The starting design was a nanobody raised in silico against an AsnC family protein from Saccharopolyspora, lying across a strand and a neighbouring helix of that target. All structures and binding effects described here were computed, not measured.

Target sequence: MGLQALIGVFAAAGTTREALTALLTEQEEIARAWTTAGSADALALIHARDSDHLEQIILRLQRTKAVVHTRTQILLTELVSRG

Starting nanobody: QVQLQESGGGLVQAGGSLRLSCAASGRTSSISSMGWFRQAPGKEREFVATILLLFGRTYYTDSVKGRFTISRDNAKNTVYLQMNSLKPDDTAVYYCAASLFIDSLYRGPEPYSYWGQGTQVTVSS

The predicted pose of the binder on its target:
């Protein structure tokens, strides 16, 4: 059993899409990530083993120079699943 | 959409105790964390404590560790701050805050979208 979360990543000014992609690619727990047309620079879907692991992932991202801060929401019950 | 109502503030002698409560109403199912901030006259609002509602994990600013305890009652959508061994330096308006997010390292007010009106705590020597 694991946890799913969405992490909004807010990058430092001047961070290129290539740098952001490389940073996110290094995180094994990220299943998918997108740029958004909203306030966050990227939104990443995370799989974690438990809440301790999720916190470790968040802290690791926050320690990265290119990351100013993060916004994380845990995903609970999947209400709809279709293609 | 979420309203927060604090209660339990007051005047207490140094060394005494108070228990603050914060009841959440409205669209509460989206709230992931709740916490307390305080603001003394002439100072910036500072983080005191937060609790992650799903897991019950708690975080405290260093000056209150061992003296304050944050807890929750999810059935009542309420969090509590038990304040023991109060000092005059704890005198402040205490604000309840709620966030849609669980980011534990960000202890500033920015991730908190909902705020109460505040309750005064005065600790006399």
């Amino acid at each position: 059993m694991g946890l799913q979360a969405l992490i909004g990543v807010f990058a430092a000014a001047g961070t290129t899409r290539e740098a952001l992609t490389a940073l996110l690619t290094e995180q094994e727990e990220i299943a998918r990530a997108w740029t958004t047309a909203g306030s966050a620079d990227a939104l990443a879907l995370i799989h974690a083993r438990d809440s301790d692991h999720l916190e470790q992932i968040i802290l690791r991202l926050q320690r990265t120079k290119a990351v100013v801060h993060t916004r994380t929401q845990i995903l609970l019950t999947e209400l709809v699943s279709r293609g | 959409q979420v309203q927060l109502q604090e209660s339990g503030g007051g005047l207490v002698q140094a060394g005494g105790s108070l228990r603050l409560s914060c009841a959440a109403s409205g669209r509460t199912s989206s709230i992931s964390s709740m916490g307390w901030f305080r603001q003394a006259p002439g100072k910036e609002r500072e983080f005191v404590a937060t609790i992650l509602l799903l897991f019950g994990r708690t975080y405290y600013t260093d000056s209150v560790k061992g003296r304050f305890t944050i807890s929750r009652d999810n059935a009542k959508n309420t969090v509590y701050l038990q304040m023991n061994s109060l000092k005059p330096d704890d005198t402040a308006v205490y604000y309840c805050a709620a966030s849609l997010f669980i980011d534990s390292l960000y202890r500033g007010p920015e991730p908190y979208s909902y705020w109460g009106q505040g309750t005064q705590v005065t600790v006399s020597s």

Numbering runs sequentially along each chain, and residues belong to the nanobody unless marked as the target's. CDR3 followed the target strand, where I102 made a backbone hydrogen bond with target T72, flanked by F101 and D103. In CDR2, L54 and F55 lay against target I74, while R57 and Y59 made polar contacts with target E55 on the helix. Each step modified the best design so far, the incumbent.

## Step 1: F101Y

F101, in CDR3, rested on target R71, T72 and Q73. As a result of F101Y, predicted affinity held, and the incumbent stayed. Tyrosine kept all three contacts, and Y106 gained one with target Q62. This polar stretch of strand apparently accepted the added hydroxyl without rewarding it.

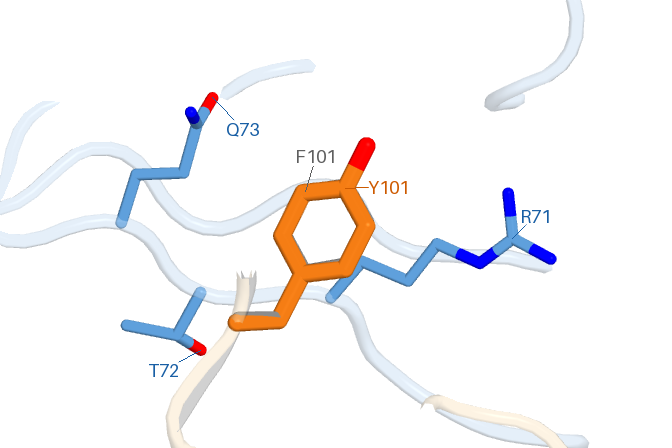
F101Y beside target R71, T72 and Q73, with the old side chain gray, the new one orange and target residues blue. Here and below, any dashes link polar atoms that lie close in one sampled model; the text follows the consensus of the predictions, so the two can differ.

## Step 2: F55W+F101K+S104L+E110R

F55 lay against target L3, S51 and I74, and F101 covered the strand. S104 had no steady contact, and E110 only grazed target H69 and R71. The combination was predicted to be strongly affinity-reducing. No reliable pose emerged. Tryptophan may have crowded its site, or the new positive charges may have been repelled by target R71.

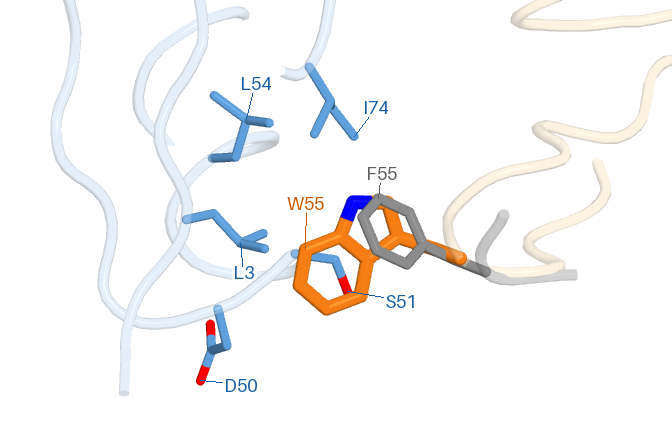
F55W overlaid on the earlier pose, near target L3, S51, L54 and I74.

## Step 3: F55D+F101R+L105F+E110P

Besides F55, F101 and the peripheral E110, this step changed L105, which touched target L59. The variant was probably a far worse binder, by prediction, and could not be placed with confidence. Aspartate at 55 would be costly to bury against hydrocarbon, although the four effects could not be separated.

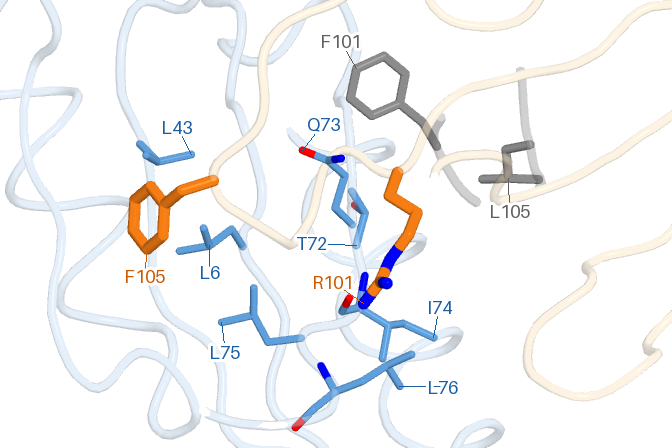
F101R and L105F overlaid on the earlier pose, near target T72, Q73 and I74.

## Step 4: F55N

This change replaced only the ring that lay on target L3, S51 and I74. Its predicted consequence was weakened binding. The model no longer settled on a pose, suggesting that a small polar amide could not replace the ring's broad nonpolar surface.

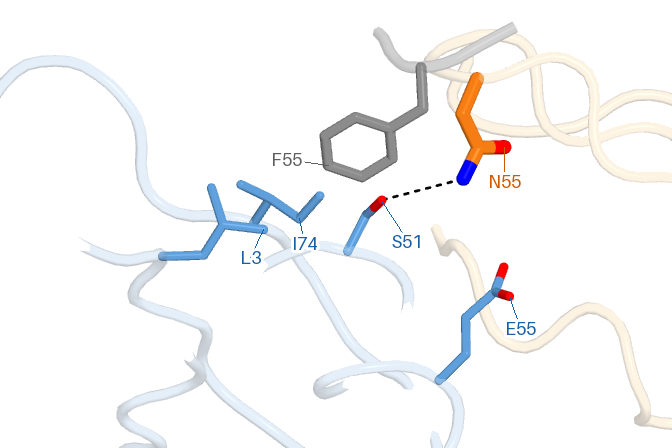
F55N with target L3, S51, E55 and I74.

## Step 5: L54I+R57K+F101W+R107N

L54 touched target I74, R57 formed salt bridges with target D52 and E55, and F101 covered the strand. R107 had no steady partner. With these changes, computed affinity held, leaving the incumbent in place. I54 moved to target L76, K57 kept both salt bridges, W101 retained target R71 and Q73, and N107 stayed free. Conserving charge and aromatic character probably preserved the interface.

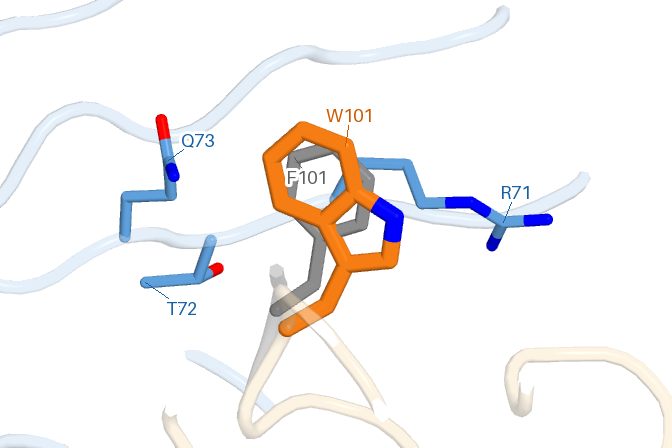
F101W beside target R71, T72 and Q73.

## Step 6: L54K+Y59A+I102F+D103F

L54 touched target I74, and Y59 hydrogen-bonded to target E55. I102 nestled among target L54, I58, T72 and I74, while D103 hydrogen-bonded to target T70 and T72. The set was predicted to be sharply affinity-reducing, and its pose was uncertain. Two hydrogen-bonding side chains had gone, and adjacent phenylalanines may have been too bulky for the strand edge.

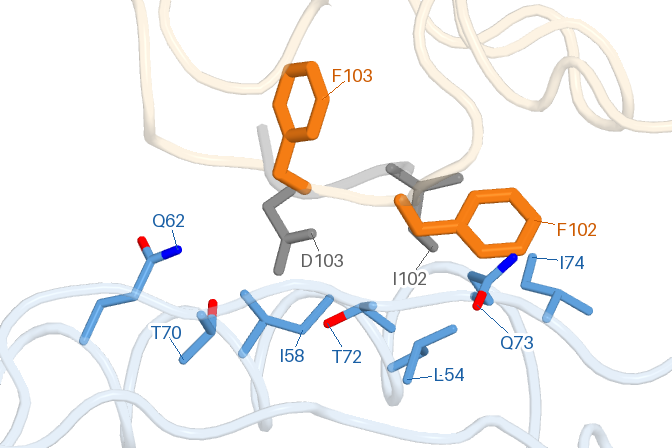
I102F and D103F overlaid on the earlier pose, near target L54, I58, T70 and T72.

## Step 7: F55H+L100F+F101Y+D103R

F55, F101 and D103 all made steady contacts, whereas L100 only brushed target T72 and Q73. Modelling indicated a probably much worse binder, with no dependable pose. F101Y had been neutral alone, so suspicion fell on the others, particularly the more polar ring at 55 and the charge reversal beside target R71.

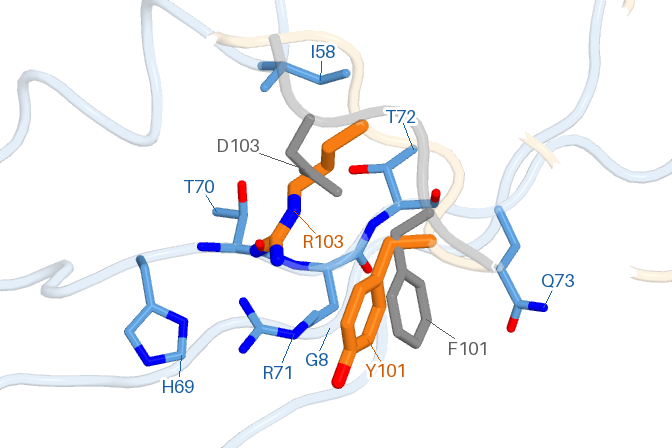
D103R and F101Y overlaid on the earlier pose, near target T70, R71, T72 and Q73.

## Step 8: F55Y+F101H+I102W+E110Q

This step altered three packing residues, F55, F101 and I102, along with E110 near target H69 and R71. The expected consequence was greatly weakened binding. No convincing placement was found. One possible cause was that tryptophan overfilled the space isoleucine had occupied between helix and strand.

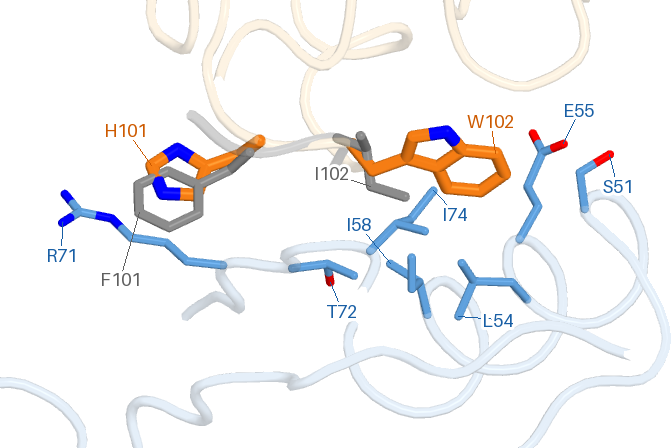
I102W and F101H with target L54, I58, R71, T72 and I74.

## Step 9: P111W

P111, in CDR3, had no steady contact with the target. Following P111W, predicted affinity held, and the change was not kept. Tryptophan reached target Q62 and H69, and R107 gained a hydrogen bond to target Q62. The contacts did not explain why no benefit followed.

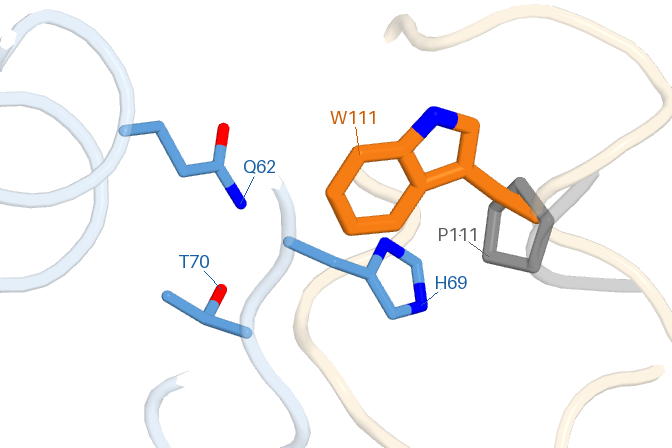
P111W near target Q62, H69 and T70, with the old binder overlaid on the new pose.

## Step 10: F55R+L100I+I102T+D103T

F55 and I102 supplied nonpolar packing, D103 bonded to the target strand, and L100 lay at the margin. These changes were computed to be strongly affinity-reducing. The pose became unreliable, plausibly because arginine at 55 and threonine at 102 both brought polar groups to the hydrophobic patch around target I74.

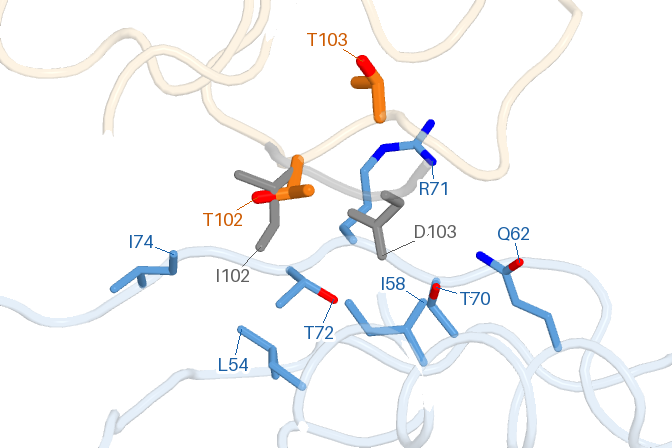
I102T and D103T overlaid on the earlier pose, near target I58, T70, T72 and I74.

## Step 11: R57K+D103S+L105F+E110W

R57 paired with target D52 and E55, D103 bonded to target T70 and T72, L105 touched target L59, and E110 was peripheral. The prediction was of a probably worse binder, again without a trustworthy pose. Lysine at 57 had been tolerated in step 5, which pointed toward the shortened side chain at 103 or the added aromatic bulk.

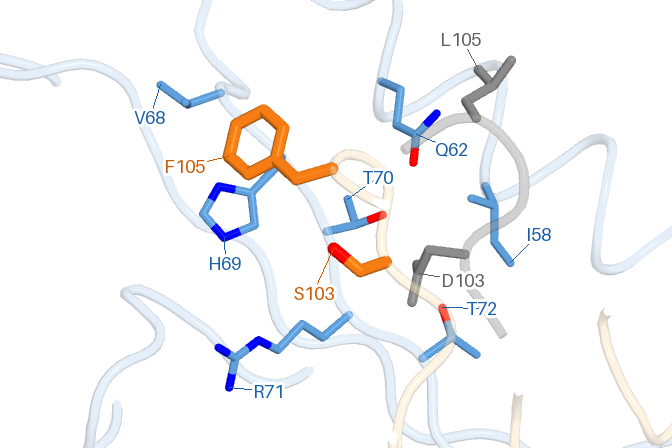
D103S and L105F with target I58, Q62, T70 and T72.

## Step 12: F55Y+Y59F+F101N+D103N

F55 and F101 packed against the target, while Y59 and D103 hydrogen-bonded to it. The modelled consequence was severely weakened binding, with no settled pose. Although three changes were chemically modest, the set removed the hydroxyl that bound target E55, a ring on the strand and a negative charge near target R71. These losses may have accumulated.

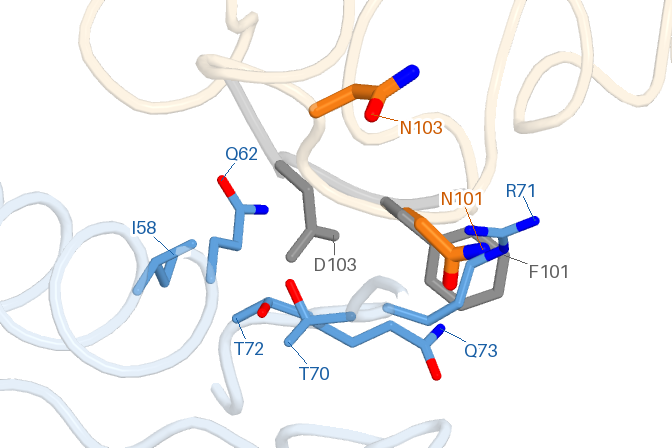
D103N and F101N overlaid on the earlier pose, near target T70, R71, T72 and Q73.

## Step 13: L54N

L54, in CDR2, touched only target I74. After L54N, predicted affinity held, so the incumbent remained. Asparagine lay against target L76 in a loop, and Y106 picked up target Q62. Position 54 seemed much less dependent on hydrophobicity than its neighbour 55.

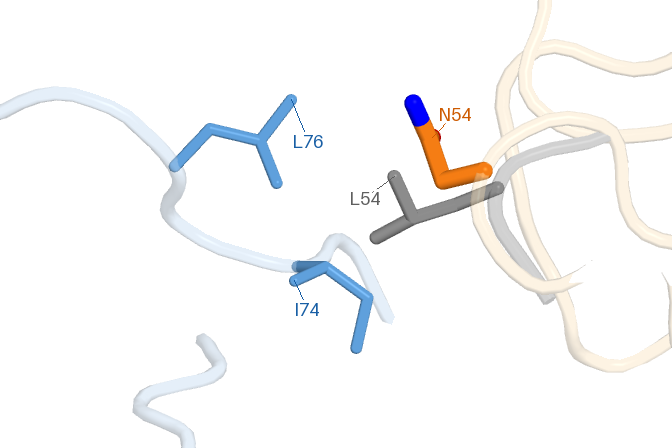
L54N with target I74 and L76.

## Step 14: L105R

L105, in CDR3, had a single partner, target L59. L105R was predicted to be strongly affinity-enhancing and became the incumbent. The pose shifted, with R105 lying against target H69. S104 gained a backbone hydrogen bond with target T70 and contact with target Q62, and F55 reached target L54. Some packing was lost: Y59 on target E55, F101 on target T72 and I102 on target L54. Arginine probably suited the more polar surroundings of the histidine and let CDR3 extend its backbone pairing along the strand.

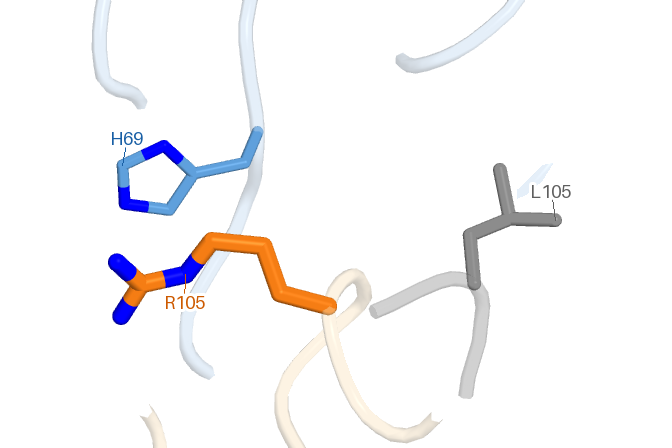
L105R beside target H69, with the old binder overlaid on the new pose.

## Step 15: R105Y

The newly installed R105 rested on target H69. Its replacement by tyrosine was predicted to give a probably worse binder, so arginine stayed. Y105 kept that contact and hydrogen-bonded to the backbone of target V68, while D103 gained a hydrogen bond to target H69 and a salt bridge with target R71. These additions left the decline unexplained.

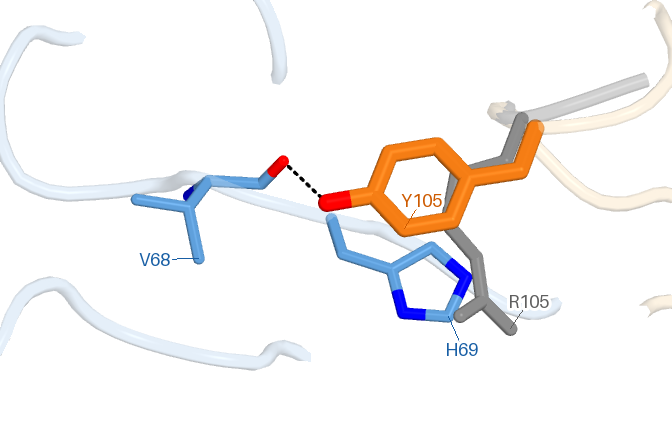
R105Y with target V68 and H69.

## Step 16: F55I+R57F+Y59L+I102E

F55 now lay on target L3, S51, L54 and I74, while R57 and Y59 both engaged target E55. I102 paired with the backbone of target T72 and touched target I74. The predicted consequence was greatly weakened binding, and no firm pose remained. The set probably inverted the required chemistry, offering hydrocarbon to the acidic helix and a carboxylate to the hydrophobic patch.

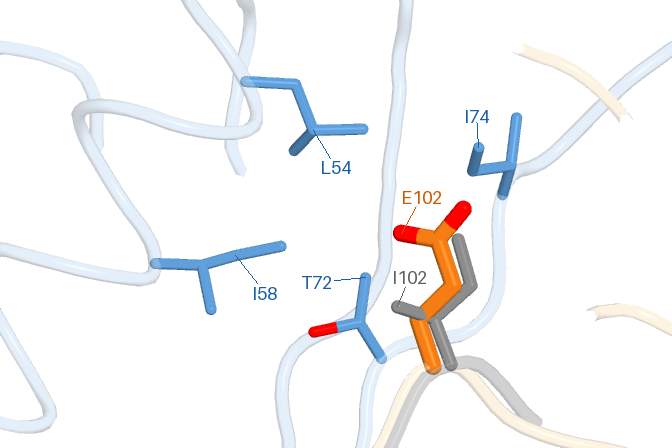
I102E with target L54, I58, T72 and I74.

## Step 17: S32A

S32, in CDR1, had no steady target contact. With S32A, computed affinity held, and the incumbent was retained. Alanine made no steady contact either, so the lost hydroxyl probably mattered little.

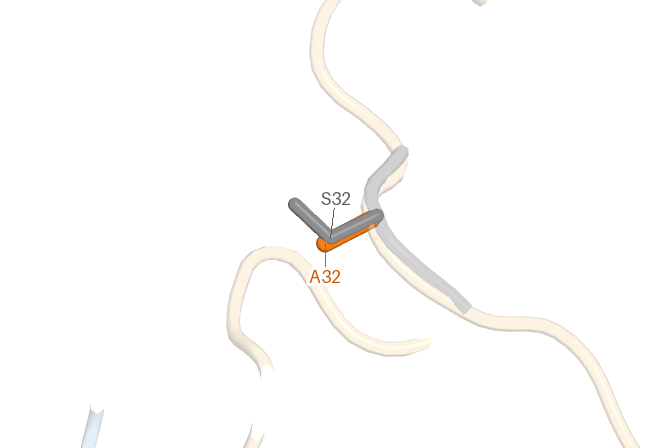
S32A, with no target residue close enough to be drawn.

## Step 18: F55W+F101L+D103E+S104R

F55 occupied its largely nonpolar site, F101 and D103 lay on target R71, and S104 hydrogen-bonded to target Q62 and T70. The combination was predicted to be strongly affinity-reducing. In a shifted pose, W55 bonded to the backbone of target S51 but left target L3 and I74, while L101 kept the old contacts. E103 and R104 formed salt bridges with target R71 and E55, respectively. However, position 104 lost its pairing with target T70, R57 lost target D52, and Y59 lost its hydrogen bond. The longer side chains may have displaced CDR3 from the strand.

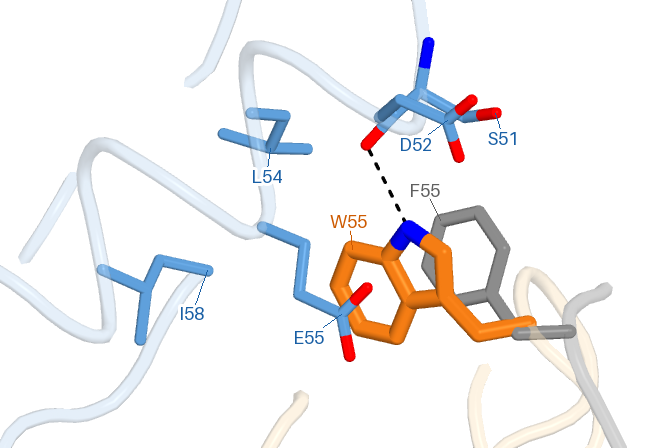
F55W near target S51, L54 and E55, with the old binder overlaid on the new pose.

## Step 19: S33T+L52I+L54I+R105Y

S33 in CDR1 and L52 in CDR2 had no steady contacts, L54 touched target I74, and R105 rested on target H69. The variant was probably a better binder, by prediction, and became the incumbent. T33 and I52 remained out of contact, I54 moved onto target L3 and S51, and Y105 kept target H69. F55 traded target L3 and I74 for target E55 and I58, F101 regained target T72, and R57 lost target D52. Because R105Y alone had been unfavourable, the gain presumably depended on its companions, perhaps through a reseating of CDR2. No single change could be credited.

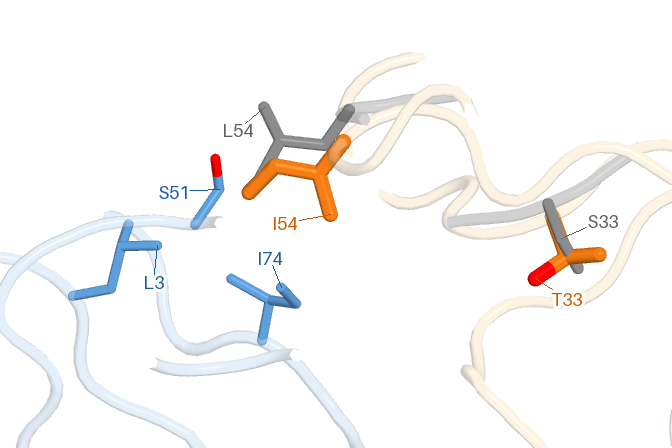
L54I and S33T, with target L3, S51 and I74 and the old binder overlaid on the new pose.

## The final design

The best design overall carried S33T+L52I+L54I+L105Y relative to the start. It was predicted to bind far better, with a confidently modelled interface.

Final nanobody: QVQLQESGGGLVQAGGSLRLSCAASGRTSSISTMGWFRQAPGKEREFVATIILIFGRTYYTDSVKGRFTISRDNAKNTVYLQMNSLKPDDTAVYYCAASLFIDSYYRGPEPYSYWGQGTQVTVSS

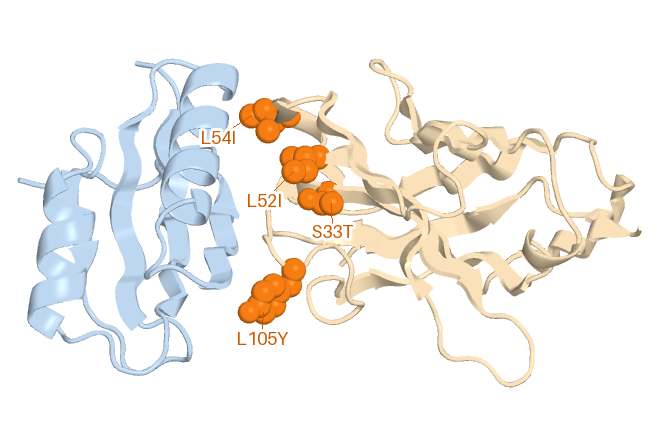
The final complex, with the target pale blue, the binder pale orange and side chains that differ from the start as orange spheres.

## What the target wants

The predictions favored a CDR3 paired with the target strand, through backbone hydrogen bonds from I102 to target T72 and from S104 to target T70. The preferred side chains were an aromatic at 101 over target R71 to Q73, isoleucine at 102 against target I58 and I74, aspartate at 103 beside target H69 and R71, and a small serine at 104. Positions 102 to 104 were only changed in combinations, so their individual requirements remained inferences.

At 105, the predictions favored contact with target H69, made by arginine or, alongside the other final changes, by tyrosine. In CDR2 they favored phenylalanine at 55 against the helix and a positive charge at 57 facing target E55. Position 54 was more permissive.

The changes to avoid, by prediction, were replacing F55, especially with a polar residue, and combinations that put bulk or charge at 102 or removed aspartate from 103. Extra contacts and salt bridges did not by themselves raise predicted affinity, whereas both improvements came with backbone pairing at target T70 and T72 and nonpolar packing on the helix.